# Editing a nanobody against a bacterial deaminase domain protein

The target is a bacterial CMP/dCMP-type deaminase domain-containing protein.

Target sequence: MKIIHKTIRKSYANWNPNPLIRCYHYAAAFDGNKMICFTQNNPIKTHARAYRIGEQFNLPKYKEYPYVHAESHLISKLLDRYNTIDPNWSICVIRINRKGLILGSKPCDNCSKLLKAVGLESVYYSTDDGNFVDSDSNYLILS

Starting nanobody, numbered sequentially along the chain: QVQLVESGGGLVQPGRSLRLSCAASGYLLGLYATAWYRQAPGKQRELVASIVPTGNTDYADSVKGRFTISRDNGKNTVYLQMNSLKPEDTAVYYCNVNQTPYWGQGTQVTVSS

In silico complex, binder last:
Amino acid sequence: MKIIHKTIRKSYANWNPNPLIRCYHYAAAFDGNKMICFTQNNPIKTHARAYRIGEQFNLPKYKEYPYVHAESHLISKLLDRYNTIDPNWSICVIRINRKGLILGSKPCDNCSKLLKAVGLESVYYSTDDGNFVDSDSNYLILS
Amino acid sequence: QVQLVESGGGLVQPGRSLRLSCAASGYLLGLYATAWYRQAPGKQRELVASIVPTGNTDYADSVKGRFTISRDNGKNTVYLQMNSLKPEDTAVYYCNVNQTPYWGQGTQVTVSS
């Protein structure tokens, strides 16, 4: 799966473990096999982006806890860059810990609602054993 | 199917060296954290060394300065160079990818005079 391999490689290229950060979340958007956007969680900035997403899509948890999730950051950047979300795009989400292990990254309920609200149905996310699943929970074996 | 094959073990005298190899099918080792573990009889399996896709490595205190983990992405193989071997290093050595529950048969290292 080329999009998953590209997501893993790009995520590790941006992975710089910091003693103060325990989890590193990344999200990438694809048009076919072409990565068109890549984000990570940002513990210092993008608070305003999370808040605007909560306002725009009526997702109150983003307004109450405006944490920077990689998924909402990605949607915000796609809208800034393209003024639209193409339903044929796909999203791949990954979490890496400070030891470099790929761990589960299933979007939280709020981010899942956001992805559905913008019309993205092709969503892939990592599992605690370093594999990936799609949004229908079909297990994807990387080779 | 994912398979991990460890090789390079053997019987050696203290102070000598061995190089272990971990070959994988079903995984591109350059995409995952890969680690060597060892298990001596009657003991729990312990982490020996790890390497992440960025090339960063980490080692158990008992092997620092003596063991080196490395990866050859072209051969899809991870190595453990073990120098200055001690009897305490005697164990079956296993490689593992991303802490998955899939283990190979391991390779026996015996350090004995």
């Amino acid at each position: 799966m080329k999009i998953i391999h590209k997501t893993i490689r790009k995520s590790y290229a941006n992975w710089n473990p910091n003693p103060l950060i325990r989890c590193y979340h990344y999200a990438a958007a694809f048009d076919g096999n072409k990565m068109i956007c890549f984000t990570q969680n940002n513990p210092i900035k993008t608070h305003a982006r999370a808040y605007r997403i909560g306002e725009q899509f009526n997702l109150p948890k983003y307004k109450e806890y405006p944490y920077v999730h990689a998924e909402s950051h990605l949607i915000s950047k796609l809208l800034d860059r393209y003024n639209t979300i193409d339903p044929n795009w796909s999203i791949c989400v990954i979490r890496i810990n400070r030891k470099g292990l790929i761990l589960g990254s299933k979007p939280c309920d709020n981010c899942s609602k956001l992805l559905k609200a913008v019309g993205l149905e092709s969503v892939y996310y990592s599992t605690d054993d370093g594999n990936f699943v799609d949004s229908d929970s079909n297990y994807l074996i990387l080779s | 199917q994912v398979q991990l094959v460890e090789s390079g073990g053997g019987l050696v005298q203290p102070g000598r060296s061995l190089r272990l190899s971990c070959a994988a099918s079903g995984y591109l080792l350059g995409l995952y954290a890969t680690a060597w573990y060892r298990q001596a009889p009657g003991k729990q399996r312990e982490l020996v060394a790890s390497i992440v896709p960025t090339g960063n490595t980490d080692y158990a205190d008992s092997v620092k300065g003596r063991f080196t983990i490395s990866r050859d992405n072209g051969k899809n193989t991870v190595y453990l160079q073990m120098n200055s071997l001690k009897p305490e290093d005697t164990a079956v050595y296993y490689c593992n990818v991303n802490q998955t529950p899939y283990w190979g048969q391991g390779t026996q290292v015996t350090v004995s005079s």

Every structure here is a computer model, and every binding outcome is a prediction drawn from those models, not a measurement.

1. The first edit is Q to E at position 99, in CDR3, where the glutamine rests against the target's L101. The change is predicted to be helpful, and this design becomes the parent sequence. The glutamate keeps the L101 contact and adds a salt bridge to the target's K99. The two side chains are nearly the same shape, so the gain probably comes from placing a negative charge near that lysine.

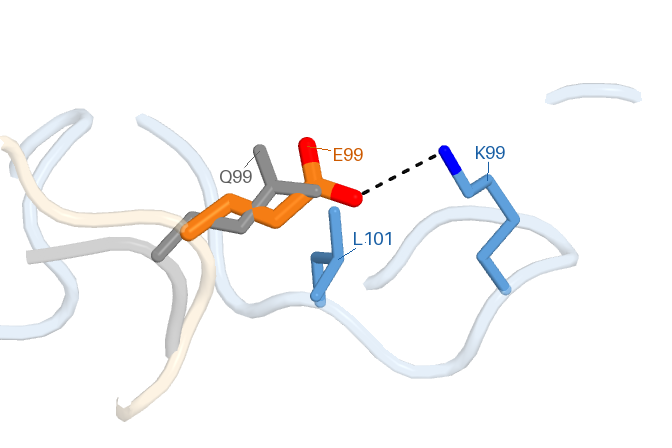
Q to E at position 99 beside K99 and L101, with the old side chain in gray, the new one in orange and target residues in blue. Only one of the repeated predictions is pictured each time, with dashes for its possible hydrogen bonds; a bond that most other predictions lack is treated as absent in the text.

2. In CDR1, L to T at position 31 replaces a leucine that lies against helix residues H5, I8 and R9 of the target. This is predicted to be very harmful, and the model finds no convincing way to dock the nanobody. Threonine is shorter and more polar, and likely cannot cover the same patch.

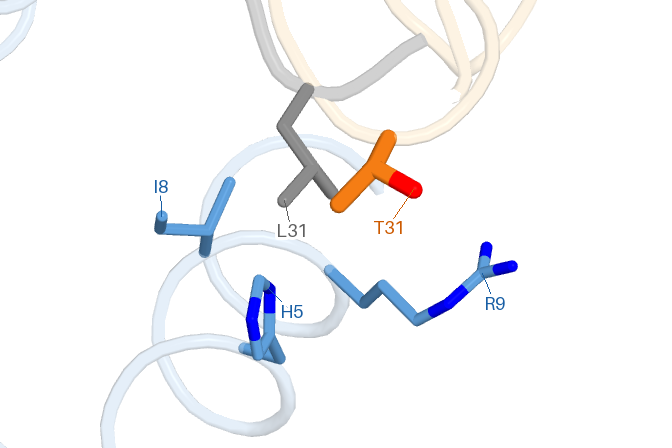
L to T at position 31, with the target's H5, I8 and R9.

3. Next comes V to H at position 52, a CDR2 site that contacts the target's W15. The prediction is a very harmful edit, with no reliable bound structure. A larger, polar ring may fit poorly where a compact hydrophobic side chain meets the tryptophan.

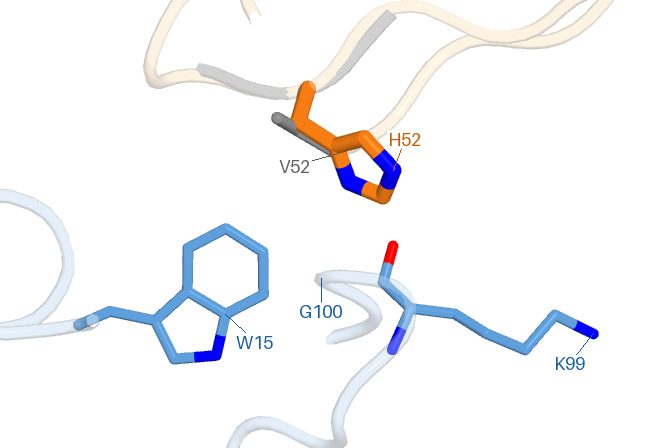
V to H at position 52, overlaid on the parent pose near the target's W15, K99 and G100.

4. E to G at position 99 removes the side chain that pairs with the target's K99 and touches L101. The predicted effect is severely harmful, leaving the binder's placement uncertain. Glycine offers neither charge nor side-chain packing, and it may also loosen CDR3.

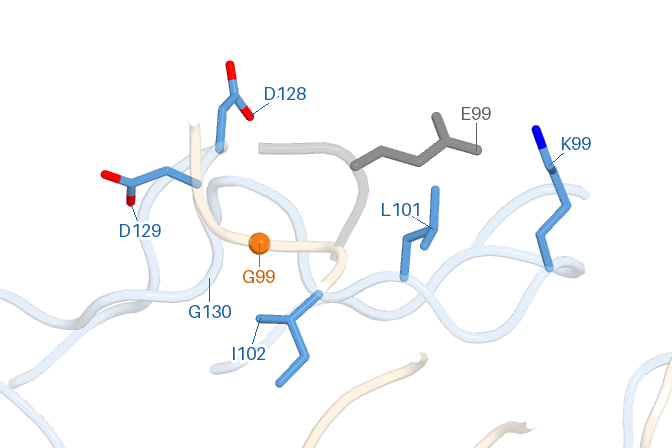
E to G at position 99, overlaid on the parent pose near the target's K99, L101 and I102.

5. The proline that sits against the target's Y12 is the subject of P to E at position 53. This edit is predicted to be very harmful, and no trustworthy complex emerges. Proline both restrains the backbone and presents a small nonpolar surface to the tyrosine, and a flexible, charged glutamate probably does neither job.

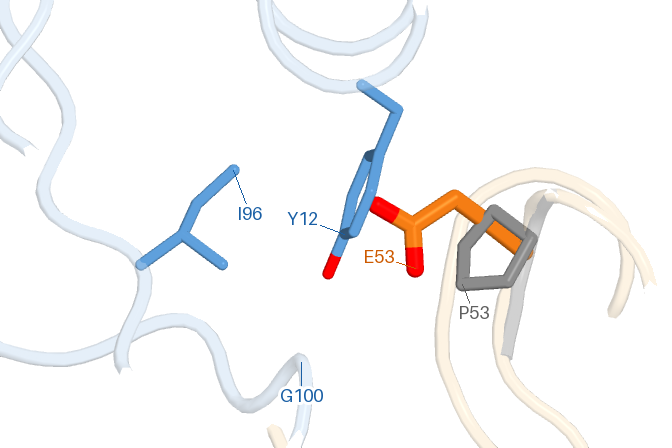
P to E at position 53, overlaid on the parent pose near the target's Y12, I96 and G100.

6. This design combines T to M at position 54 with E to M at position 99. In the parent sequence, T54 touches the target's Y12 and W15, while E99 meets its K99 and L101. Together the edits are predicted to be very harmful, with no dependable docking. Losing the charge at 99 or crowding CDR2 could each contribute, but the pair does not tell us which matters.

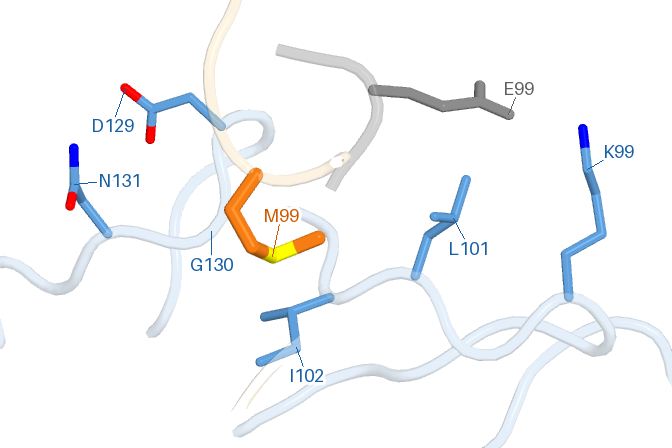
E to M at position 99, overlaid on the parent pose near the target's K99, L101 and I102.

7. L to S at position 31 swaps out the leucine covering the target's H5, I8 and R9. Serine is predicted to be strongly harmful, and the model cannot settle on a binding mode. Taken with threonine, this suggests that a small hydroxyl side chain leaves too much of the helix surface uncovered.

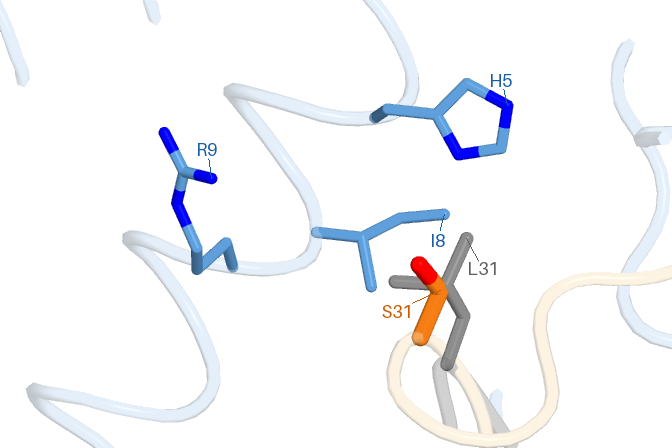
L to S at position 31, with the target's H5, I8 and R9.

8. With T to Y at position 100, the edited residue is a CDR3 threonine touching the target's D129. The outcome is predicted to be harmful. The tyrosine reaches D128, D129 and G130, and the binder's Y102 gains a hydrogen bond to the D129 backbone. However, binder Y32 loses both its packing and its backbone hydrogen bond with the target's G130, and the E99 salt bridge disappears. The big ring seems to win local contacts by disturbing more valuable ones nearby.

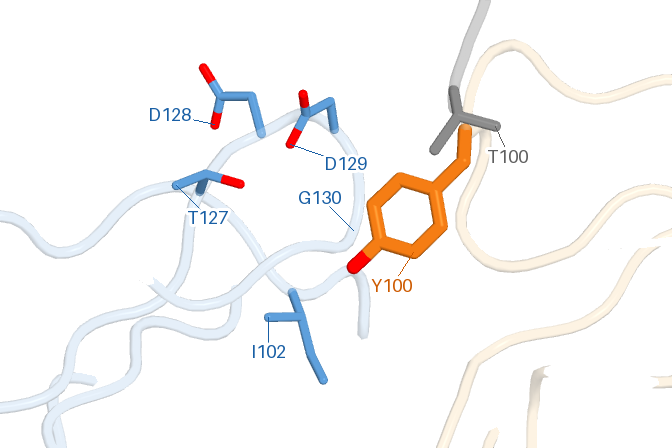
T to Y at position 100, with the target's D128, D129 and G130.

9. E to D at position 99 shortens the acid that pairs with the target's K99 and rests on L101. This is predicted to be harmless, with no clear gain, so the parent sequence keeps glutamate. Aspartate still touches L101 but makes no salt bridge. That particular bridge therefore looks dispensable, and a negative charge near the lysine may be enough.

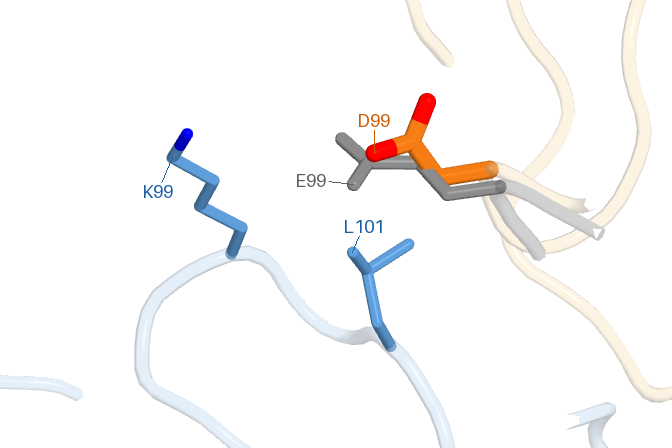
E to D at position 99, with the target's K99 and L101.

10. P to F at position 53 puts an aromatic ring in place of the proline that contacts the target's Y12. A very harmful result is predicted, without a credible bound arrangement. Since both a charged and a hydrophobic replacement fare badly, proline's small size or its hold on the loop probably matters more than nonpolar character alone.

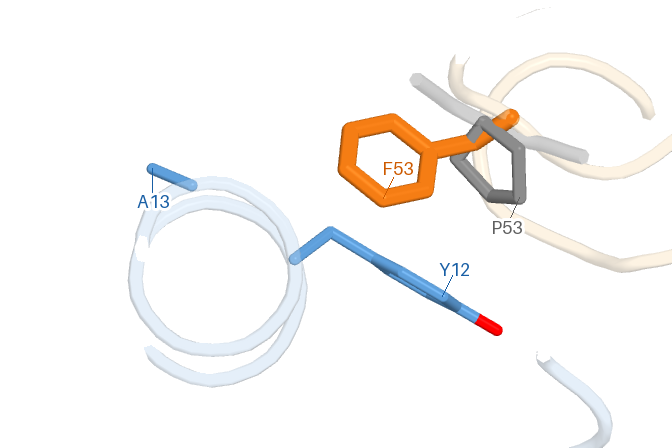
P to F at position 53, with the target's Y12 and A13.

11. T to V at position 54 exchanges a hydroxyl for a methyl group on a residue touching the target's Y12 and W15. The swap is predicted to be harmful. Valine stays against Y12 but loses W15. Because the shape hardly changes, the result hints that this site prefers a polar group.

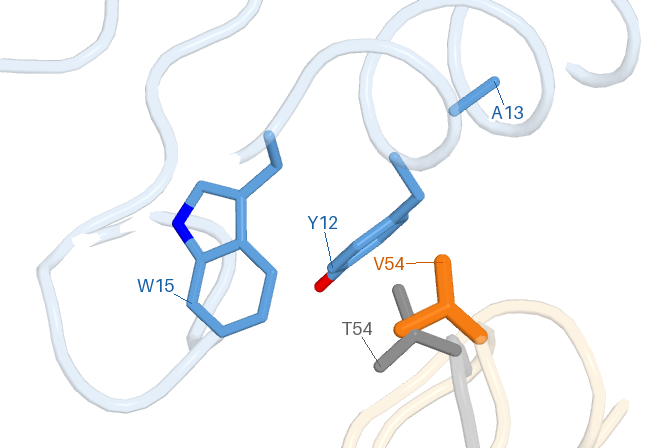
T to V at position 54, with the target's Y12, A13 and W15.

12. In E to Y at position 99, an aromatic residue replaces the glutamate that engages the target's K99 and L101. Tyrosine is predicted to be highly harmful, and the complex is no longer well defined. Missing charge is unlikely to be the whole reason, since the neutral starting glutamine docks here. The ring may simply be too bulky.

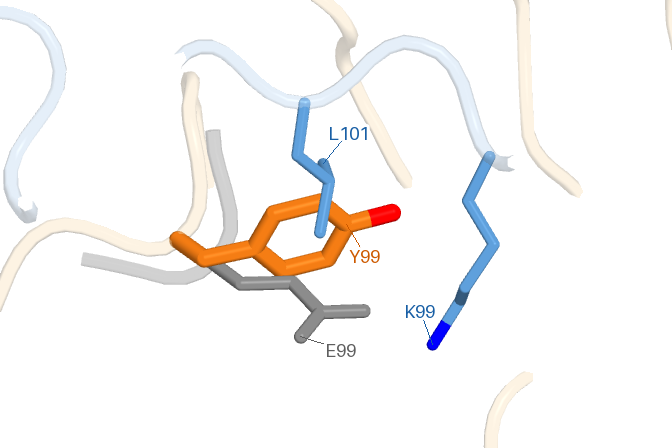
E to Y at position 99, overlaid on the parent pose near the target's K99 and L101.

13. L to Y at position 31 changes the residue lying across the target's H5, I8 and R9. The prediction is harmless, about level with the parent sequence, which retains leucine. Tyrosine contacts the same three residues. Set beside serine and threonine, it suggests that the helix needs a sizable hydrophobic surface, whether aliphatic or aromatic.

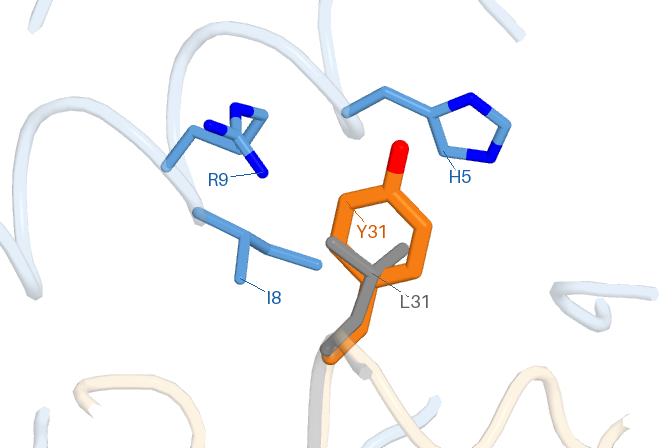
L to Y at position 31, with the target's H5, I8 and R9.

14. Here L to H at position 31 comes with N to R at position 98. The leucine covers the target's H5, I8 and R9, and the asparagine touches the target's I102 and hydrogen bonds to its backbone. The combination is predicted to be very harmful, yielding no reliable placement. Histidine may be too polar for the helix patch, or arginine too long to keep the backbone bond, but neither edit is tested alone.

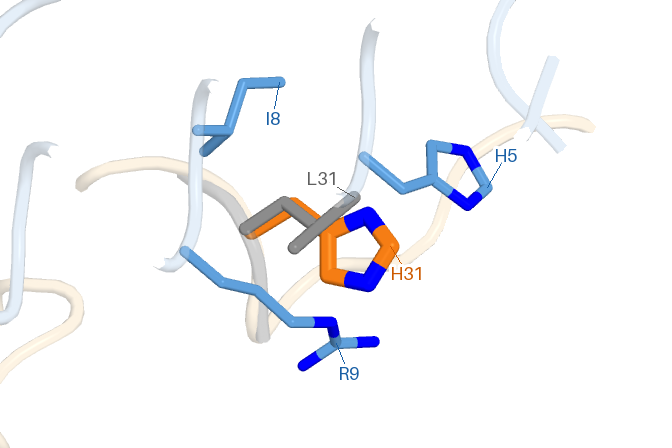
L to H at position 31, overlaid on the parent pose near the target's H5, I8 and R9.

15. T to N at position 54 alters the threonine in contact with the target's Y12 and W15. Asparagine is predicted to be helpful, and the design becomes the new parent sequence. It packs against Y12 and hydrogen bonds to the backbone of both Y12 and W15. Its amide apparently reaches backbone groups that threonine does not, which fits the poorer showing of nonpolar valine.

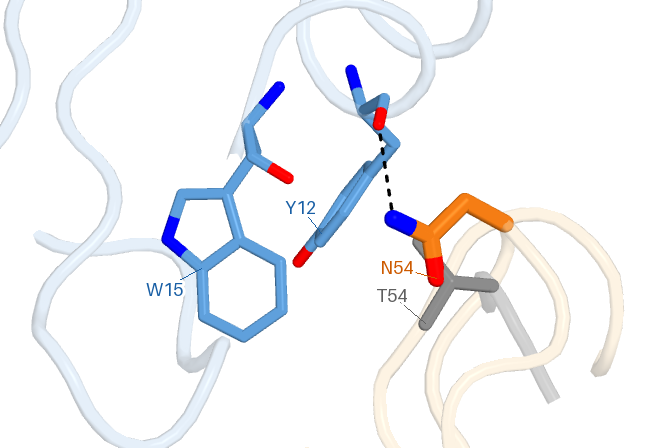
T to N at position 54, with the target's Y12 and W15.

16. This design pairs A to H at position 33 with N to R at position 56. The alanine only grazes the target's Y12, G100 and L101, and the asparagine makes just a glancing contact with W15. The pair is predicted to be helpful, and both edits are kept. H33 now packs against the target's G100 and L101, while R56 reaches its P17. Larger side chains plausibly fill unused space, though the gain cannot be assigned to either one.

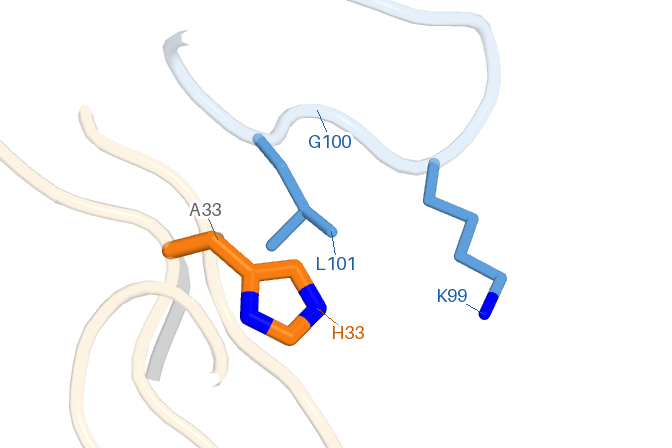
A to H at position 33, with the target's K99, G100 and L101.

Design 16 is the best overall, carrying H33, N54, R56 and E99. Its modeled interface is confident, and it is predicted to bind far better than the starting nanobody.

Final sequence: QVQLVESGGGLVQPGRSLRLSCAASGYLLGLYHTAWYRQAPGKQRELVASIVPNGRTDYADSVKGRFTISRDNGKNTVYLQMNSLKPEDTAVYYCNVNETPYWGQGTQVTVSS

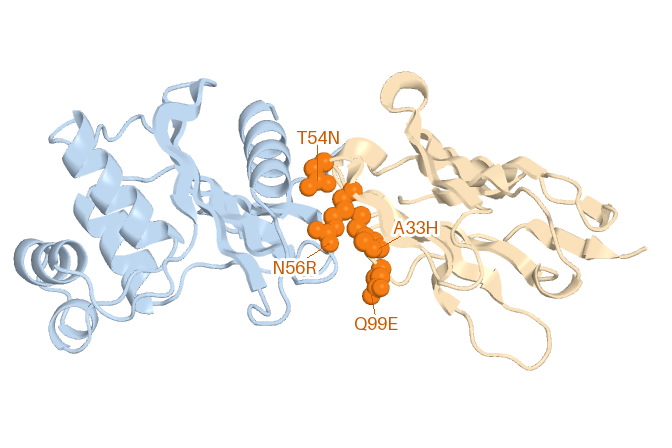
The final complex, with the target in pale blue, the binder in pale orange and side chains that differ from the start as orange spheres.

Against the target's H5, I8 and R9, the predictions favor a substantial hydrophobic side chain at binder position 31, either leucine or tyrosine, and disfavor serine and threonine. Around the target's Y12 and W15, they favor compact V52 and P53 over the larger replacements tried. Position 54 does best with asparagine, whose hydrogen bond to the Y12 backbone persists in the final model, and less well with valine.

Beside the target's K99 and L101, the predictions favor an acid at binder position 99, and glycine and tyrosine are ones to avoid. Binder Y32 and N98 hydrogen bond to the target backbone at G130 and I102 in both the starting and final models and look worth preserving, although neither is edited alone. Tyrosine at position 100 costs the Y32 bond, so bulk there seems risky. The room for larger side chains appears instead where contact starts out faint, with H33 and R56 favored as a pair.